Researcher: An arginine on a strand of the target, 4-diphosphocytidyl-2-C-methyl-D-erythritol kinase from Actinomycetota, faces a cluster of acidic side chains on a 75-residue minibinder.

The target sequence is: MIVELFAPAKLTTSLRVTGLRDDGYHLIDAEMVTLDWGDRLEVDPDGDSLVVVRDGVRSRGADDDLVSRALRMVDRCAGVVLHKEVPAGAGLGGGSADAAAVLRWAGESDPQRTVRLGADVAFCVFGGRARVRGIGEQIDPLPYEDRTFTLLTPPLHCSTPEVYRRWDEMGGPTGGHGNDLEPAALSRYPELGRWRDELGDSTGERPRLAGSGSTWFVEGTHPGPGRVVARTRPADLAP

The starting binder is: DDDEDEEAYQRYLRVVREDVIDMIEEGIDPKDEILDFELPDGREATVFVAYKGEDDDIEYRIDDDFDFDIHIAPR

Predicted starting complex, target first:
Amino acid sequence: MIVELFAPAKLTTSLRVTGLRDDGYHLIDAEMVTLDWGDRLEVDPDGDSLVVVRDGVRSRGADDDLVSRALRMVDRCAGVVLHKEVPAGAGLGGGSADAAAVLRWAGESDPQRTVRLGADVAFCVFGGRARVRGIGEQIDPLPYEDRTFTLLTPPLHCSTPEVYRRWDEMGGPTGGHGNDLEPAALSRYPELGRWRDELGDSTGERPRLAGSGSTWFVEGTHPGPGRVVARTRPADLAP
Amino acid sequence: DDDEDEEAYQRYLRVVREDVIDMIEEGIDPKDEILDFELPDGREATVFVAYKGEDDDIEYRIDDDFDFDIHIAPR
């Protein structure tokens, strides 16, 4: 029987970079929320393939895709059709959310295990609103708040490793708008500034960067081209 | 129809770029992967990655910010 799973995007609403581990991973202190918009998975317990569907185009998923790695982590074999809505490399946890949906379906929620698949995976399994520390594995739930955000994802890619490398090169700056990576992202990818200014000018708000980019966000409902209006949702751990 | 064909190919190129970006963000070296896509006209295409400047016989290109080009080769 085919099972349908929802893989909601995450939004990092604040981010401090607090240190560097011996293995090169940066330590964080972040607030994250789950949005009511994201990817959808169709899981066939009797199948064994990964098909990705993006804007109506089908492709074969990579052998080492995070969804396939999640299945291997929990010793499951299944066919998956992954319907991608969250833009790639946008700072919204798309692939991590997909893996987390598989892990929730399989009943795996231990942050010490799930963080091995990616820094955002542990939060995405838990969902809701949380303070996230460590390399992403220390999840402290916070009271849910019903909020609406407008997201603008520029047509450019911000490499997460490059943004962190740039942050190190700059001497570990503190971000003035709740995200320590923002100065590094703007330094490495200066075109981000034009898109921030467009969102800011059209809304009257000061946009904030989602994680390492490339998505800018503001509070409220401000629809437009290249934008997504999304609400927060409570934690989604259900049997 | 040339307009419909161009729109379909532009959608297709964007999707391929998104898939490659996902691979990179998941720690997959795109040069180690060969992806098969179904083109809008039903043909299959192979996607591969090459360093910029290594091959001047490339049929399709995707403009991006990477150190390498993404190539689509219909079959």

How do they fit together?

Modeller: Every structure and outcome here is a computational prediction, and none is an experimental measurement. That arginine is the target's R54. The binder's first helix runs across it, reaching from target D55 and V57 to the loops carrying A88 and H157. The binder's first strand lies beside target S59 and R60.

Researcher: What does E18->A, in the binder's first helix, do?

Modeller: Predicted affinity stays about level. The glutamate forms a salt bridge with target R54 and a hydrogen bond to the backbone of A88, whereas alanine only rests against R54. Binder R14 also loses its salt bridge to target D55. These polar contacts seem to bring little net benefit, and the starting design remains the baseline for comparison.

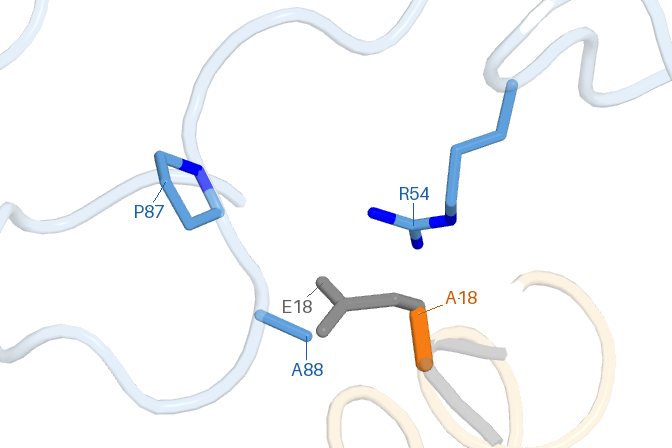
E18->A beside target R54, P87 and A88, with the old side chain gray, the new one orange and target residues blue. Dashes in these pictures mark polar contacts in a single prediction; only those that persist from model to model count as bonds in the text.

Researcher: And F37->Q, on the binder's first strand?

Modeller: The calculation is indifferent, so F37 stays. Both side chains lie against target S59, and glutamine adds a hydrogen bond to it. That bond may simply offset the loss of the ring's nonpolar surface.

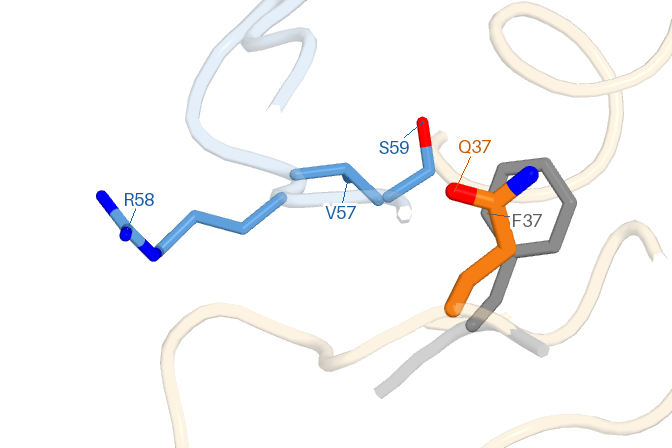
F37->Q with target V57, R58 and S59.

Researcher: How do R11->Y and E25->S fare together in the first helix?

Modeller: The predicted effect is strongly negative, and neither is kept. In the baseline, binder R11 pairs with target D55 and touches V57, while binder E25 meets target G89 and hydrogen-bonds to H157 and T160. The variant cannot be placed reliably on the target, so its contacts are unknown. Loosening two distant points on the helix may be too much, but the blame cannot be divided.

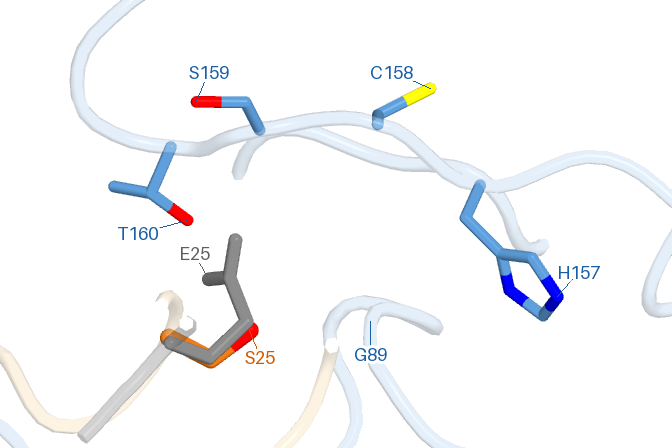
E25->S with target G89 and H157 through T160.

Researcher: What about D19->T, in the same helix?

Modeller: Predicted affinity rises, and T19 enters the baseline. The aspartate has a salt bridge to target R54 and a hydrogen bond to S59, while threonine makes no lasting contact, so the contacts do not explain the gain. Possibly, with binder E18 and D22 already near R54, another carboxylate costs more in repulsion and lost hydration than it returns.

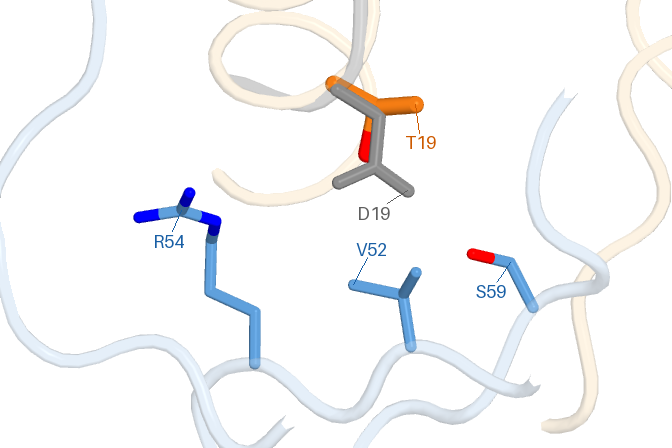
D19->T with target V52, R54 and S59.

Researcher: One turn along the helix, what follows from D22->W?

Modeller: The modelled interface deteriorates sharply, so D22 is retained. The aspartate bridges two positive target residues, R54 and K84, and touches A88. Tryptophan keeps only the A88 contact, and binder E18 stops packing there. A bulky neutral ring probably leaves this basic patch without a charge partner it needs.

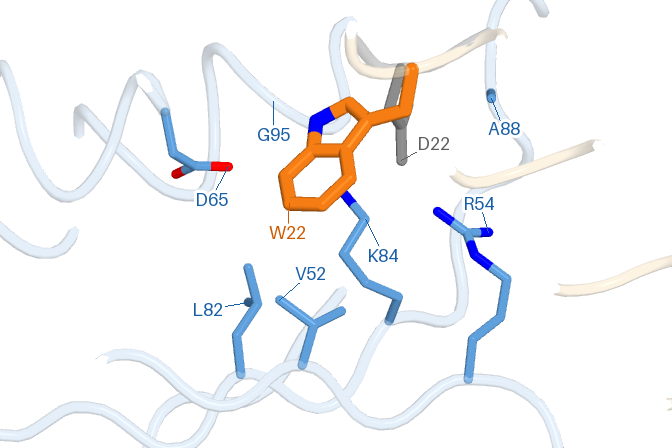
D22->W among target residues including R54, D65, K84 and A88.

Researcher: How does Y60->N, in a binder loop, come out?

Modeller: It is computed to be favorable and is carried forward. Tyrosine has no stable partner on the target, but asparagine hydrogen-bonds to target R165. Nearby, binder D63 gains packing and a hydrogen bond with target H157. The smaller polar residue may let the whole loop settle closer.

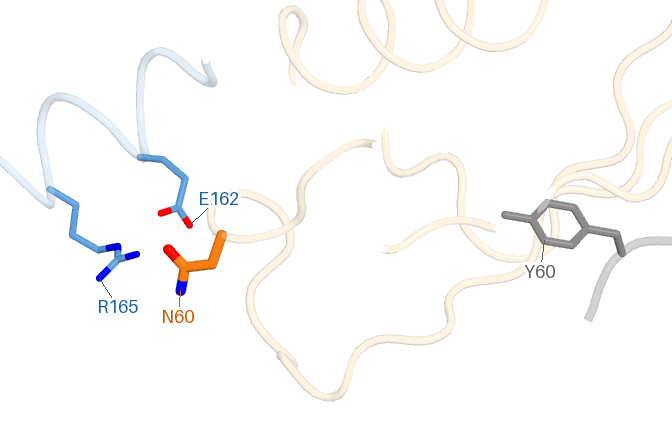
Y60->N with target E162 and R165, the old binder superimposed on the new pose.

Researcher: Back in the first helix, what does V15->Y do?

Modeller: It is heavily disfavored by the calculation, and valine stays. Either residue sits against target R54 and V57, and binder I28 even gains a contact with target A62, so the contacts alone give no reason. The likely issue is size, with tyrosine crowding a space that suits valine.

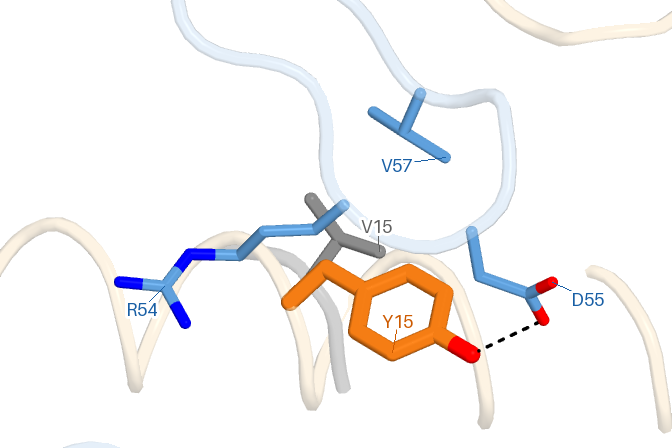
V15->Y with target R54, D55 and V57.

Researcher: And I28->L, in the loop after that helix?

Modeller: The predicted effect is neutral, and the baseline keeps I28. Both isomers lean on target D64, which suggests that the branching of the side chain matters little here.

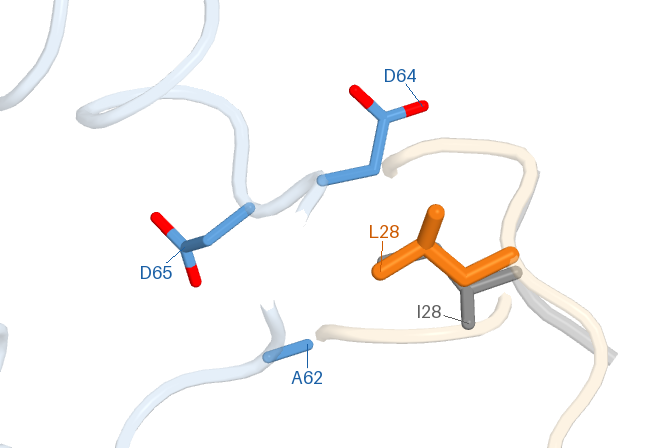
I28->L with target A62, D64 and D65.

Researcher: What happens in a step combining E18->A in the helix with D63->V in a binder loop?

Modeller: The modelled interface improves, and both mutations join the baseline. Alanine again keeps target R54 and gives up A88, a contact binder D22 also loses. Valine still packs against target H157 and hydrogen-bonds to it through its own backbone. Binder I24 and I62 now meet H157 too, with I62 also reaching S159.

A more nonpolar surround may suit the histidine ring. The earlier neutral result for E18->A points toward valine as the cause, but that was a different baseline, so the gain belongs to the pair.

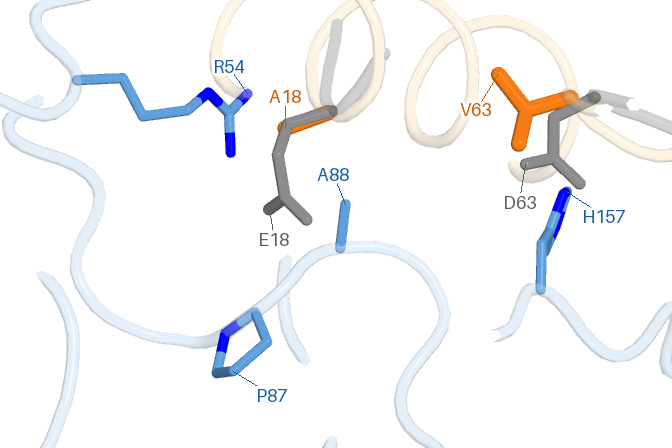
E18->A and D63->V with target R54, P87, A88 and H157.

Researcher: What about D1->N, at the binder's amino terminus?

Modeller: Predicted affinity is essentially unchanged, and the mutation is left out. Neither residue holds a contact with the target. Binder Y12 picks up target V57, with no evident benefit.

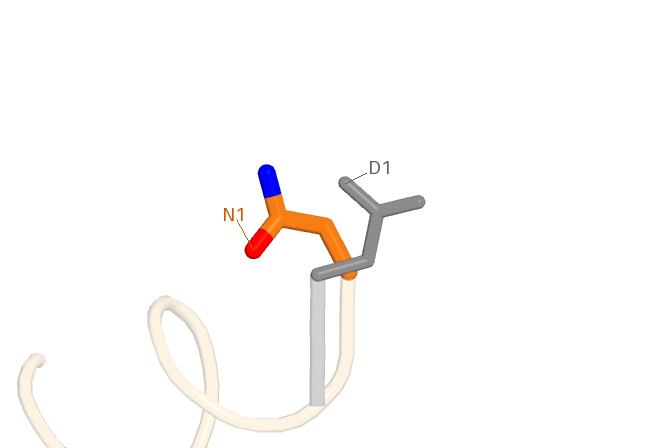
D1->N, with no target residue near enough to be drawn.

Researcher: How does V15->Y behave on the present baseline?

Modeller: Predicted affinity falls, so V15 remains. Tyrosine preserves the contacts with target R54 and V57 and adds a hydrogen bond to S59. However, binder R11 loses its salt bridge, hydrogen bond and packing with target D55. Both results at this position fit the idea that a large ring is hard to accommodate, even when its hydroxyl could find a partner.

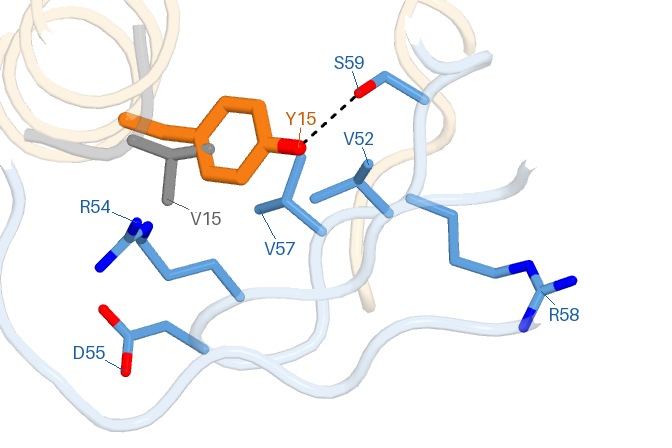
V15->Y among target residues including R54, D55, V57 and S59.

Researcher: And E25->L, toward the end of that helix?

Modeller: The modelled interface is about as good as before, and E25 stays. Glutamate lies against target G89 and hydrogen-bonds to H157, while leucine only grazes G89. Binder I24 also leaves H157. Gains elsewhere may compensate: binder T19 hydrogen-bonds to target R54, and binder Y12 and I28 reach target V57 and A62, respectively.

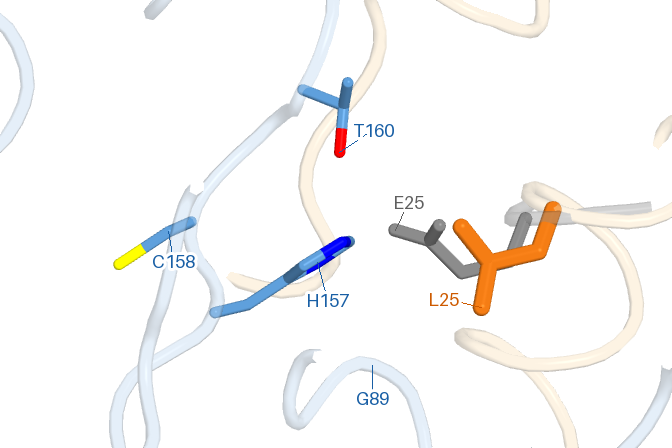
E25->L with target G89, H157, C158 and T160.

Researcher: What does I21->Y do, a turn earlier?

Modeller: It is computed to be unfavorable and is dropped. Isoleucine fits against target A88 and H157. Tyrosine keeps both, extends to G89 and hydrogen-bonds to the backbone of C158. Yet binder I24 and E25 both lose target H157, and E25 loses G89. The ring seems to win its contacts at its neighbors' expense, despite the same gains at binder Y12, T19 and I28 as in the previous step.

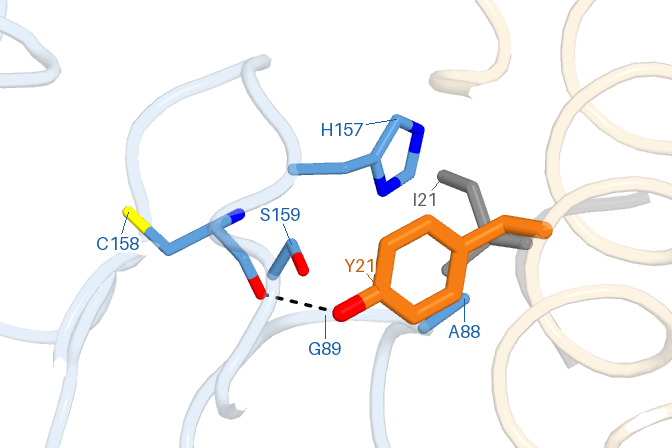
I21->Y with target A88, G89, H157, C158 and S159.

Researcher: How about E59->D, in a binder loop?

Modeller: The calculation shows no real preference, so E59 is retained. Both residues touch target P161 and use their backbone to hydrogen-bond to target S59's distant counterpart, S159. Such a bond should depend little on side-chain length.

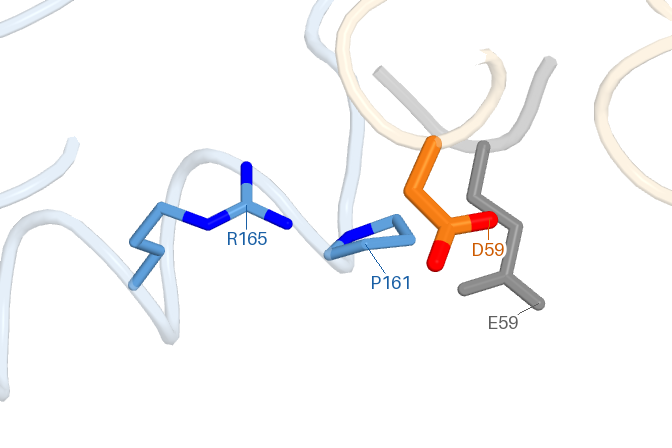
E59->D with target P161 and R165.

Researcher: What comes of I24->K in the first helix together with E38->Y on the first strand?

Modeller: Predicted affinity falls steeply, and the baseline stands. Lysine gives up the isoleucine's contact with target H157 and finds no steady replacement. Tyrosine preserves the glutamate's packing and backbone pairing with target R58 and also touches S59. Elsewhere, among other shifts, binder R11 loses its salt bridge to target D55 and binder F37 leaves target V57. Lost nonpolar cover on H157 or the removal of an acid beside R58 could each contribute, but this step cannot separate them.

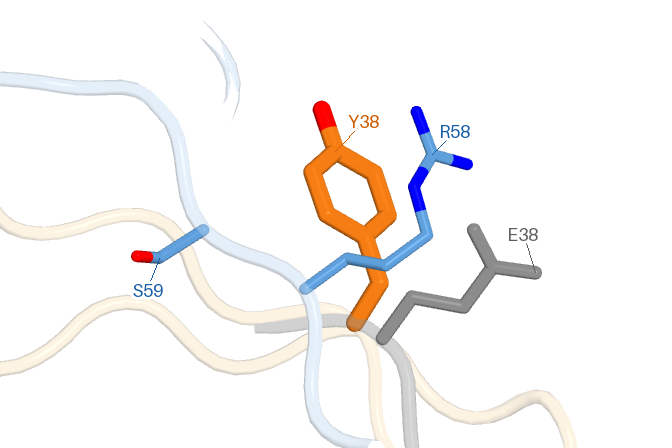
E38->Y with target R58 and S59.

Researcher: Which design is best overall?

Modeller: The one carrying E18->A, D19->T, Y60->N and D63->V. The calculation favors it by a wide margin over the start, and its interface is modelled with confidence.

Its sequence is: DDDEDEEAYQRYLRVVRATVIDMIEEGIDPKDEILDFELPDGREATVFVAYKGEDDDIENRIVDDFDFDIHIAPR

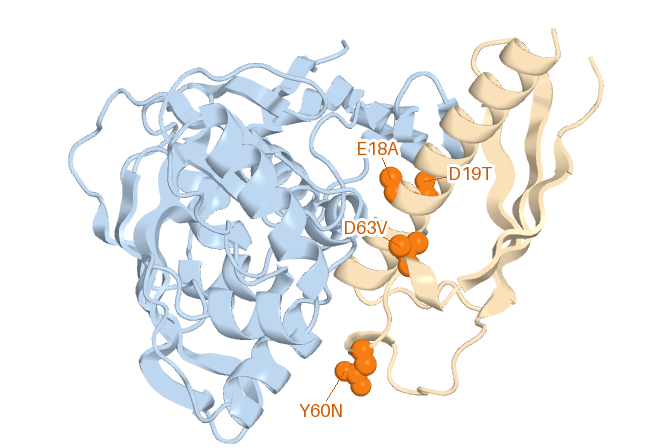
The whole final complex, with the target pale blue, the binder pale orange and side chains that differ from the start as orange spheres.

Researcher: What does this target want from a binder?

Modeller: Along the helix, the predictions favor an acid at binder position 22 to pair with target R54 and K84, while small neutral residues serve at 18 and 19. They favor compact hydrophobic side chains at 15, against target R54 and V57, and at 21, against A88 and H157. Binder R11 pairs with target D55, and binder E38 pairs backbones with target R58, though neither is varied alone.

Across the site, the favored design surrounds target H157 with binder I21, I24, I62 and V63, and offers target R165 a small hydrogen-bonding residue at 60. Binder positions 1, 25, 28, 37 and 59 tolerate the single mutations tried.

The predictions argue against large aromatics at 15, 21 and 22, and against combining R11->Y with E25->S or I24->K with E38->Y. An added hydrogen bond brings no predicted gain here when the residue making it disrupts its neighbors' contacts.